Scientist: The target is the PRC barrel domain of ribosome maturation factor RimM from Clostridium botulinum: EADTHYVVDLVGCMVYDSDNVELGKIFDVISTPSNDVYWIKEPKQLLIPVLKDIVLDINIDNKKIVIKPVRQW

The starting nanobody, numbered sequentially along its chain, is: QVQLQESGGGLVQAGGSLRLSCAASGSTFSIFARGWYRQAPGKQRELLASIVTDGRTMYADSVKDRFTISRDNAKNTVYLQINSLKPEDTAVYYCNSQKVLSPDGLNEYWGQGTQVTVSS

Computed backbone of the complex, before any changes:
Amino acid sequence: EADTHYVVDLVGCMVYDSDNVELGKIFDVISTPSNDVYWIKEPKQLLIPVLKDIVLDINIDNKKIVIKPVRQW
Amino acid sequence: QVQLQESGGGLVQAGGSLRLSCAASGSTFSIFARGWYRQAPGKQRELLASIVTDGRTMYADSVKDRFTISRDNAKNTVYLQINSLKPEDTAVYYCNSQKVLSPDGLNEYWGQGTQVTVSS
């Protein structure tokens, strides 16, 4: 529950990697049996698995999410 | 590995329609998203439409009222219906499939492309 976030709060958050590269806003969140997936549609389609090793910080109040750089996944 | 084969392109007059098809073969069970891109000469490749495993879709704003993505999971085939075509839609159209964990593009697969040419 401590790590649970509503989809409505996540959609529209800007995603950055830990090198401060802006990756895009969350368009939608897709549930799978294994993990949720953040779906970014622009500027480039990116499918982010919601795993503790990849999603480093979620700040709903500032609408900012930080992930591990894609090359390190 | 995944192989993608597009079909359905060609020459069409403005206002016309085409239905593009993309058949997938190989290790398709892990594909999360399937979609269509296009690239006109001198321009960057652009995402047009995508469909994910649970059936949800997205469209680029430029095409959302004219293009429709659909799929037939039994045939491992995705379609793009392209209506009300304009000369500006002339491009090579590419089918794409993506797995979730694809940091180096190894989990992203492309077809060879199919030419769509819209005459005025």

Colleague: All structures and binding outcomes here are computed predictions, with no measurements behind them.

Scientist: In the first trial, is Phe32Trp/Val100Gln predicted to weaken binding?

Colleague: Yes, greatly. The binder's Phe32, in CDR1, rests against the target's Ile30, Thr32, Val37 and Leu47, while Val100, in CDR3, lies on the target's Pro49. In the variant the pose shifts: Trp32 keeps only Val37 and picks up Pro49, and Gln100 moves to the target's Leu51. The binder's Gln98 also loses its hydrogen bond to the target's Gln45, and its Leu101 leaves the target's Trp73. Extra bulk at 32 or polarity at 100 could be responsible.

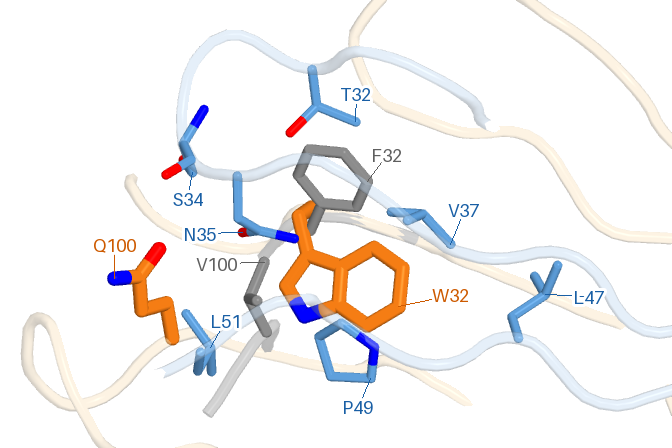
Phe32Trp/Val100Gln near the target's Val37, Leu47, Pro49 and Leu51, with the old binder overlaid on the new pose, old side chains gray, new ones orange and target residues blue. Here and below, any dashes link polar atoms that lie close in one sampled model; some don't hold up in repeat predictions, and the text doesn't count them.

Scientist: Is the interaction likely to be reinforced by Phe32Ser/Tyr59Gln?

Colleague: No, it is likely to be badly undermined, and no reliable pose emerges. Serine is too small and polar to cover the largely hydrophobic patch under Phe32. The binder's Tyr59, in CDR2, only grazes the target's Lys41, so I suspect the loss of Phe32, though the pair cannot be separated.

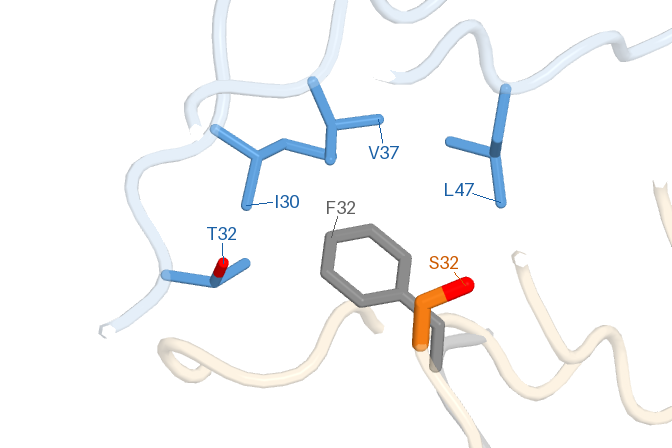
Phe32Ser with the target's Ile30, Thr32, Val37 and Leu47.

Scientist: Would Pro103Asp, in CDR3, be expected to raise or lower binding?

Colleague: Lower it, most likely. Pro103 has no persistent contact with the target, and Asp103 merely brushes the target's Lys68 in a different pose. Exchanging a rigid proline for a charged residue may change how the loop sits. The starting design remains the current lead.

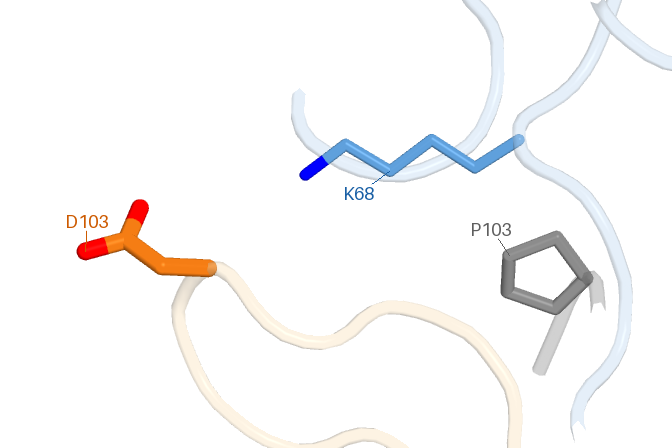
Pro103Asp and the target's Lys68, with the old binder overlaid on the new pose.

Scientist: Does the model have Arg56Lys/Met58Leu, both in CDR2, weakening binding?

Colleague: No, it predicts stronger binding, and this becomes the current lead. Lys56 keeps arginine's salt bridge to the target's Asp28, and trades packing on Ile30 for a hydrogen bond to the backbone of the target's Val29. Leu58, like methionine, lies against the target's Phe27, Trp39 and Lys41. That lysine also gains a hydrogen bond from the binder's Tyr59 backbone and a salt bridge with framework Asp61. These conservative substitutions seem to refine the fit, though neither can take the credit alone.

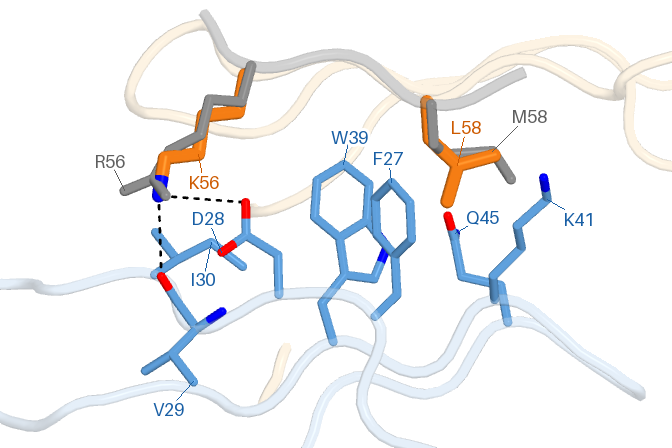
Arg56Lys/Met58Leu with the target's Phe27, Asp28, Val29, Trp39 and Lys41.

Scientist: Is Pro103Tyr likely to reinforce the interaction?

Colleague: No, it is likely left about as it is. Tyrosine reaches the target's Val70 and Arg71, where proline makes no lasting contact, but the added packing brings no clear predicted benefit. The current lead keeps its proline.

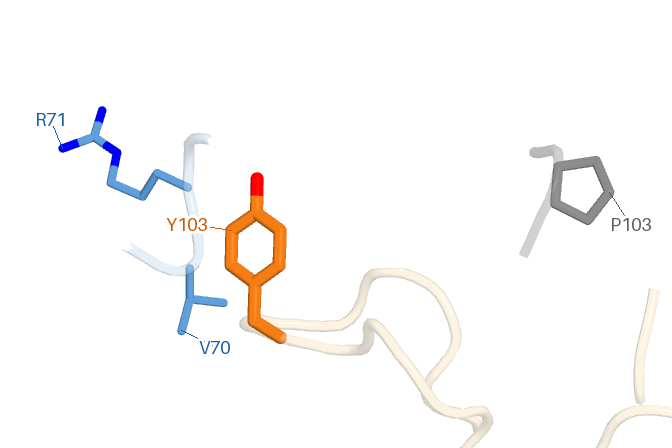
Pro103Tyr with the target's Val70 and Arg71, the old binder overlaid on the new pose.

Scientist: Relative to the current lead, should Phe29Ser in CDR1 raise or lower binding?

Colleague: Lower it, by the prediction, so it is dropped. Neither residue holds a contact with the target, yet the pose changes. The contacts don't explain this; perhaps the binder's Phe29 supports the shape of its own loop.

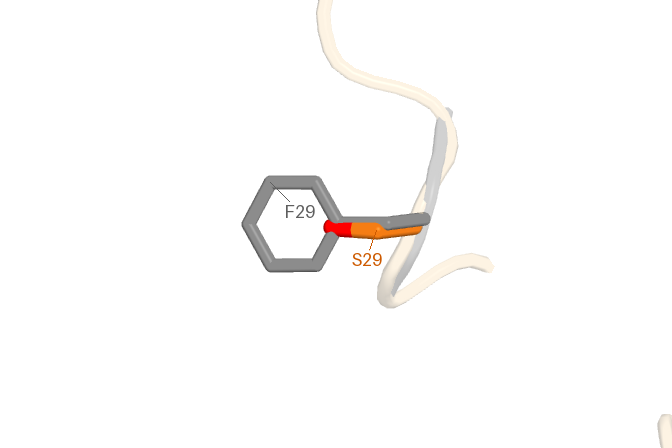
Phe29Ser, with the old binder overlaid on the new pose and no target residue close enough to draw.

Scientist: Is Asp54Asn/Pro103Tyr expected to weaken binding?

Colleague: No, it is expected to strengthen it, and both substitutions enter the current lead. In CDR2, Asn54 sits against the target's Ile30 just as aspartate does. Tyr103 leans on the target's Arg71, while the binder's Lys56 loses its hydrogen bond to Val29. Since Pro103Tyr alone changes little, the gain probably comes from Asn54 or from the combination. A neutral amide may be more comfortable than a negative charge beside hydrophobic Ile30.

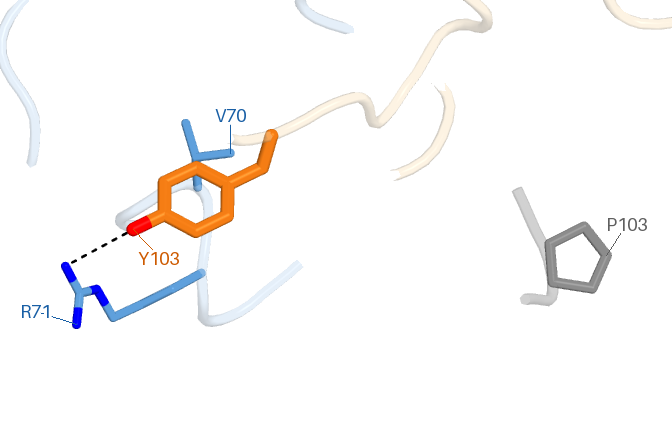
Pro103Tyr in this pairing, with the target's Val70 and Arg71 and the old binder overlaid on the new pose.

Scientist: Is the interaction likely to be reinforced by Ser102Thr, in CDR3?

Colleague: No, it probably stays much the same. Ser102 only skims the target's Trp73, and threonine makes no consistent contact, so little seems to be at stake in this swap. Serine stays.

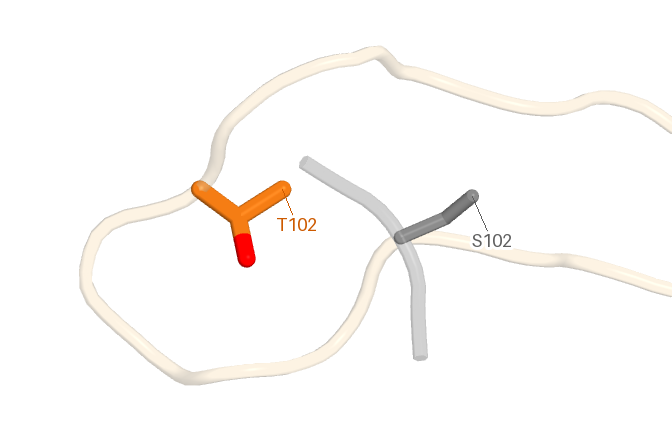
Ser102Thr, with the old binder overlaid on the new pose and no target residue near enough to show.

Scientist: Which way would Asn54Leu/Asp104Gly be expected to move binding?

Colleague: Far down, with no dependable pose, so neither is kept. Leucine might seem a natural partner for the target's Ile30, but it cannot make the hydrogen bonds with which asparagine often stabilizes a turn. Asp104, in CDR3, has no regular target contact, though glycine could loosen that loop. Either explanation is conjecture.

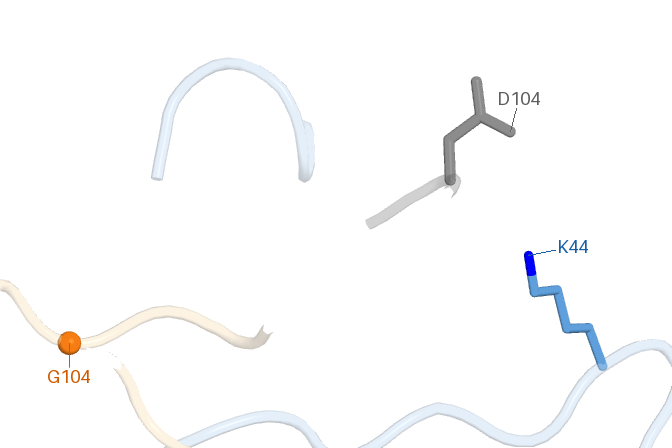
Asp104Gly and the target's Lys44, with the variant overlaid on the earlier design's pose.

Scientist: Is Ser50Arg, in CDR2, predicted to weaken binding?

Colleague: Yes, severely. The binder's Ser50 forms a hydrogen bond with the target's Gln45, and with arginine the model cannot settle on a pose. A long, charged side chain probably has no room where the small hydroxyl fits. The current lead stands.

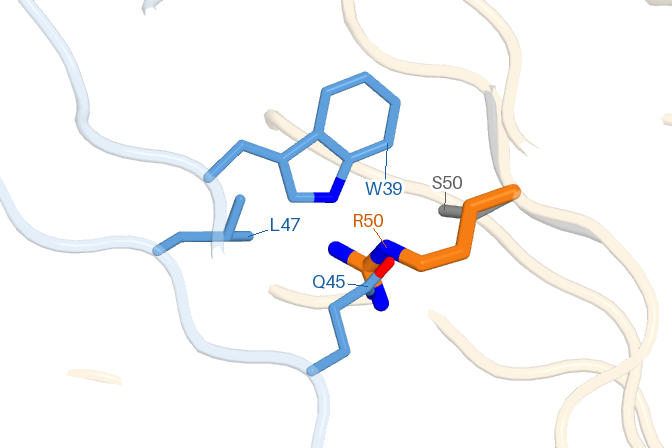
Ser50Arg with the target's Trp39, Gln45 and Leu47, the variant overlaid on the earlier design's pose.

Scientist: Would Tyr59Trp/Leu101Ser be likely to reinforce the interaction?

Colleague: No, it would likely undermine it, and the pair is left behind. Trp59 preserves the hydrogen bond to the target's Lys41, which comes from the backbone, but the binder's Asp61 loses its salt bridge there. In CDR3, Leu101 packs against the target's Pro49, whereas serine hardly reaches it. Both losses plausibly contribute.

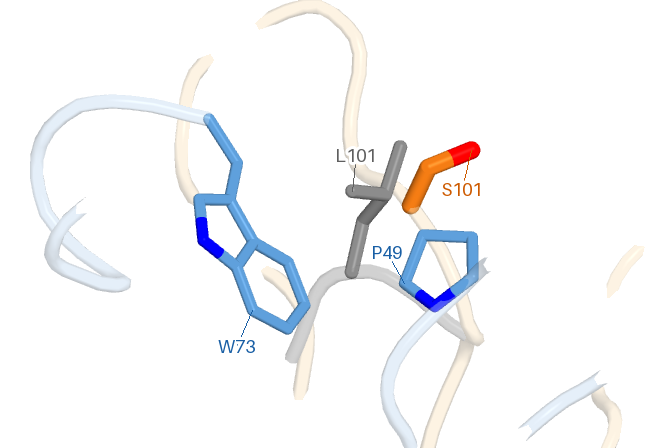
Leu101Ser with the target's Pro49 and Trp73.

Scientist: Against the current lead, would Leu58Asp/Val100Leu be expected to raise or lower binding?

Colleague: Lower it sharply, most likely. Asp58 stays against the target's Phe27 and Trp39 and forms a salt bridge with Lys41, but the binder's Tyr59 and Asp61 both lose their bonds to that lysine. Leu100 adds the target's Leu47 to valine's contacts with Val37 and Pro49. I would infer that a carboxylate against two aromatic rings costs more than its salt bridge returns, although the larger Leu100 may share the blame.

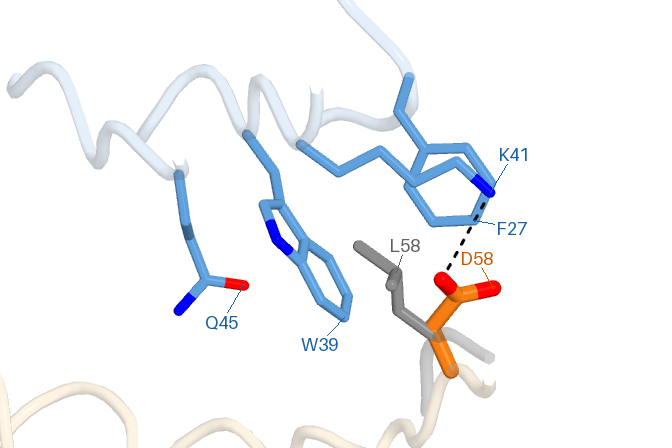
Leu58Asp with the target's Phe27, Trp39, Lys41 and Gln45.

Scientist: Does Leu58Ile/Tyr103Gly weaken binding in the model?

Colleague: Yes, by a wide margin, so the current lead is unchanged. Ile58 keeps the target's Trp39 but exchanges Phe27 and Lys41 for Ile30. Gly103 gives up the target's Arg71 and just grazes Asp53. As the pose shifts, the binder's Phe32 slides from Ile30 and Thr32 toward Pro49, and Ser50 loses its hydrogen bond to Gln45, which now touches the binder's own Leu47. Isoleucine's branching next to the backbone may fit poorly, or glycine may leave CDR3 too flexible.

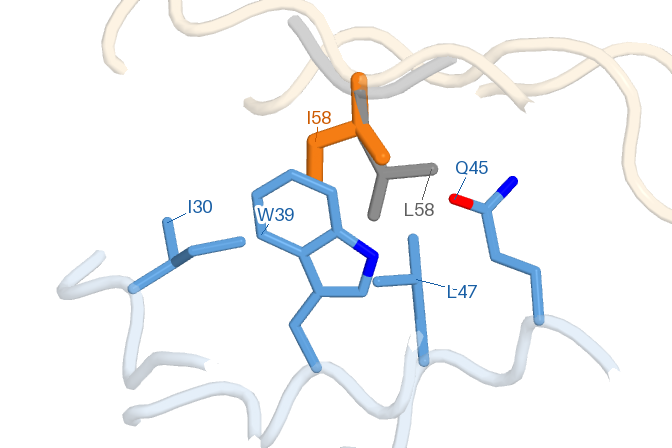
Leu58Ile with the target's Ile30, Trp39, Gln45 and Leu47, the old binder overlaid on the new pose.

Scientist: Is the interaction likely to be reinforced by Leu106Asp, in CDR3?

Colleague: Yes, likely reinforced, and it joins the current lead. Neither leucine nor aspartate has a stable target contact here. However, the binder's Leu101 gains a backbone-to-backbone hydrogen bond with the target's Leu47, and its side chain now lies on Val70 and Trp73. The effect seems indirect: aspartate may favor a loop shape that lines up the two backbones.

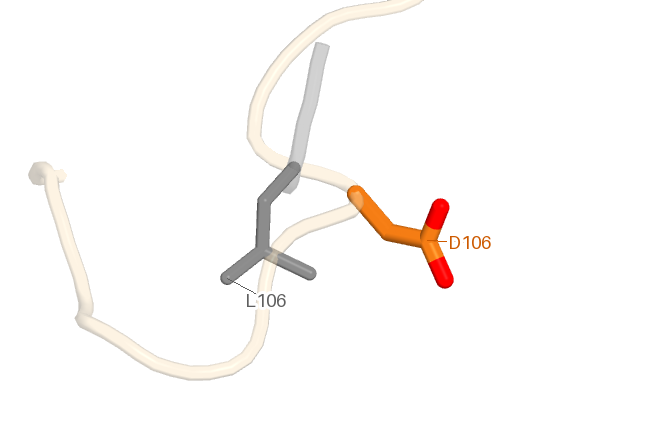
Leu106Asp, with no target residue close enough to draw.

Scientist: Should we expect Leu101Phe/Ser102Gly to raise or lower binding?

Colleague: Lower it, most likely, so neither is adopted. Phe101 still touches the target's Trp73 but loses Val70 and the backbone bond to Leu47. Gly102 gives up serine's faint contacts with Val70 and Trp73. The binder's Val100 gains the target's Val37, apparently without compensating. The bulkier ring or the more flexible neighbor may pull the backbone out of line.

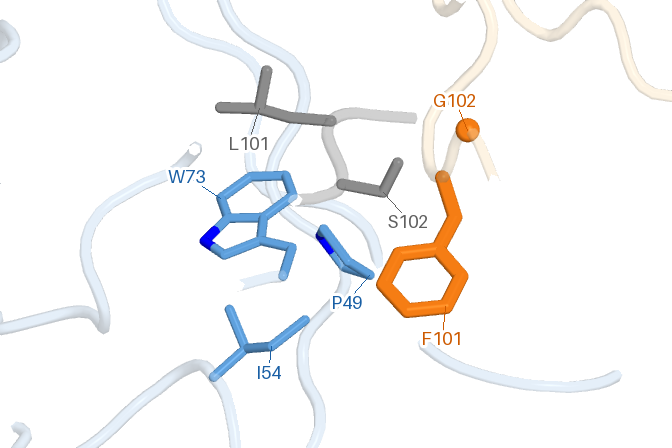
Leu101Phe/Ser102Gly with the target's Pro49, Ile54 and Trp73, the old binder overlaid on the new pose.

Scientist: Is Phe32Arg/Tyr103His predicted to weaken binding?

Colleague: Yes, drastically. Arg32 abandons the target's Ile30, Thr32 and Val37 and scarcely meets Leu47. Tyr103, which rests on the target's Trp73 in the current lead, gives way to a histidine against Val70 and Arg71, and the binder's Lys56 adds packing on Asp28. A charge probably suits the hydrophobic patch poorly. Every replacement of Phe32 so far accompanies a large predicted loss, though always alongside another substitution.

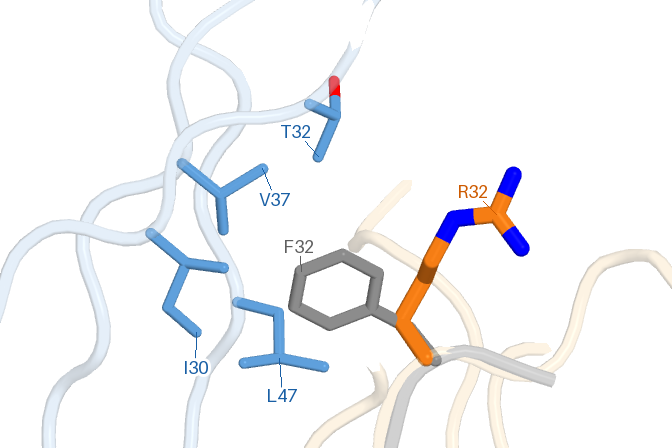
Phe32Arg with the target's Ile30, Thr32, Val37 and Leu47.

Scientist: Is Leu101Ser/Tyr103Leu likely to reinforce the interaction?

Colleague: No, likely to undermine it, so the current lead holds. Ser101 retains the target's Trp73 but loses Val70 and the backbone bond to Leu47. Leu103 leaves Trp73 for the target's Lys44 and Leu46. Serine could make the same backbone bond in principle, so leucine's packing may help hold it in place, though the change at 103 may also move the loop.

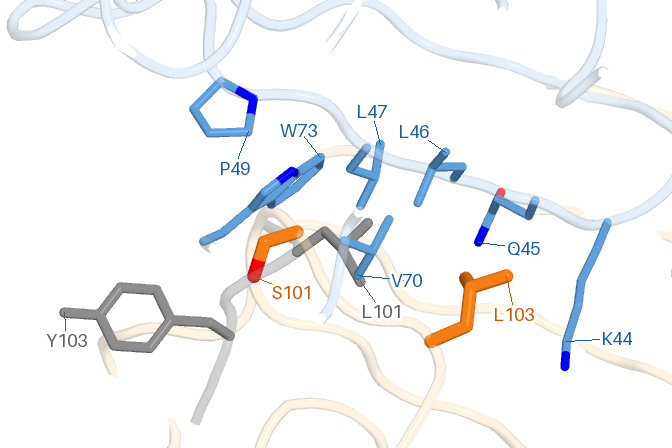
Leu101Ser/Tyr103Leu with the target's Lys44, Leu46, Leu47, Val70 and Trp73.

Scientist: Would Gln98Asn, in CDR3, be expected to raise or lower binding?

Colleague: Lower it, most likely. The binder's Gln98 both packs against and hydrogen-bonds to the target's Gln45. Asparagine has the same amide but is one carbon shorter, apparently too short, and touches the target's Leu47 instead. The binder's Leu101 gains Pro49 but loses its backbone bond, and its Asp61 ends up near the like-charged Glu42 of the target. Glutamine stays.

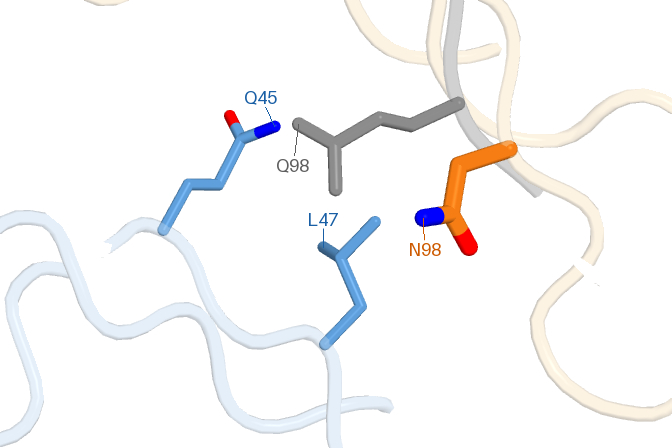
Gln98Asn with the target's Gln45 and Leu47.

Scientist: Which design comes out best overall?

Colleague: The one carrying Asp54Asn/Arg56Lys/Met58Leu/Pro103Tyr/Leu106Asp. It has a confidently modelled interface and is predicted to bind far better than the start: QVQLQESGGGLVQAGGSLRLSCAASGSTFSIFARGWYRQAPGKQRELLASIVTNGKTLYADSVKDRFTISRDNAKNTVYLQINSLKPEDTAVYYCNSQKVLSYDGDNEYWGQGTQVTVSS

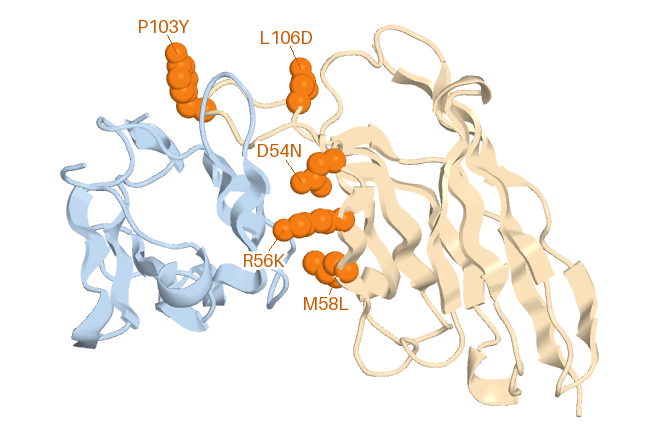
The whole final complex, with the target pale blue, the binder pale orange and side chains that differ from the start as orange spheres.

Scientist: What does this target want from a binder?

Colleague: The predictions favor well-fitted hydrophobic side chains. The binder's Phe32 covers the target's Ile30, Thr32, Val37 and Leu47; Val52 meets Ile30 and Trp39; and Leu58 lies against Phe27, Trp39 and Lys41. In CDR3, Val100 covers Pro49, Leu101 packs on Val70 and Trp73 while bonding to the backbone of Leu47, and Tyr103 adds an aromatic contact with Trp73.

Polar partners need the right reach: a small Ser50 and a full-length Gln98 for the target's Gln45, a positive residue at 56 for its Asp28, and Asp61 plus the Tyr59 backbone for its Lys41. Neutral Asn54 and Asp106, the latter without touching the target, also belong to the favored design.

The predictions argue against bulk and charge at 50, shortening 98, and replacing Phe29 with serine. With less certainty, since those substitutions come in pairs, they also discourage replacing Phe32 or Leu101, putting aspartate or isoleucine at 58, and adding glycines to CDR3.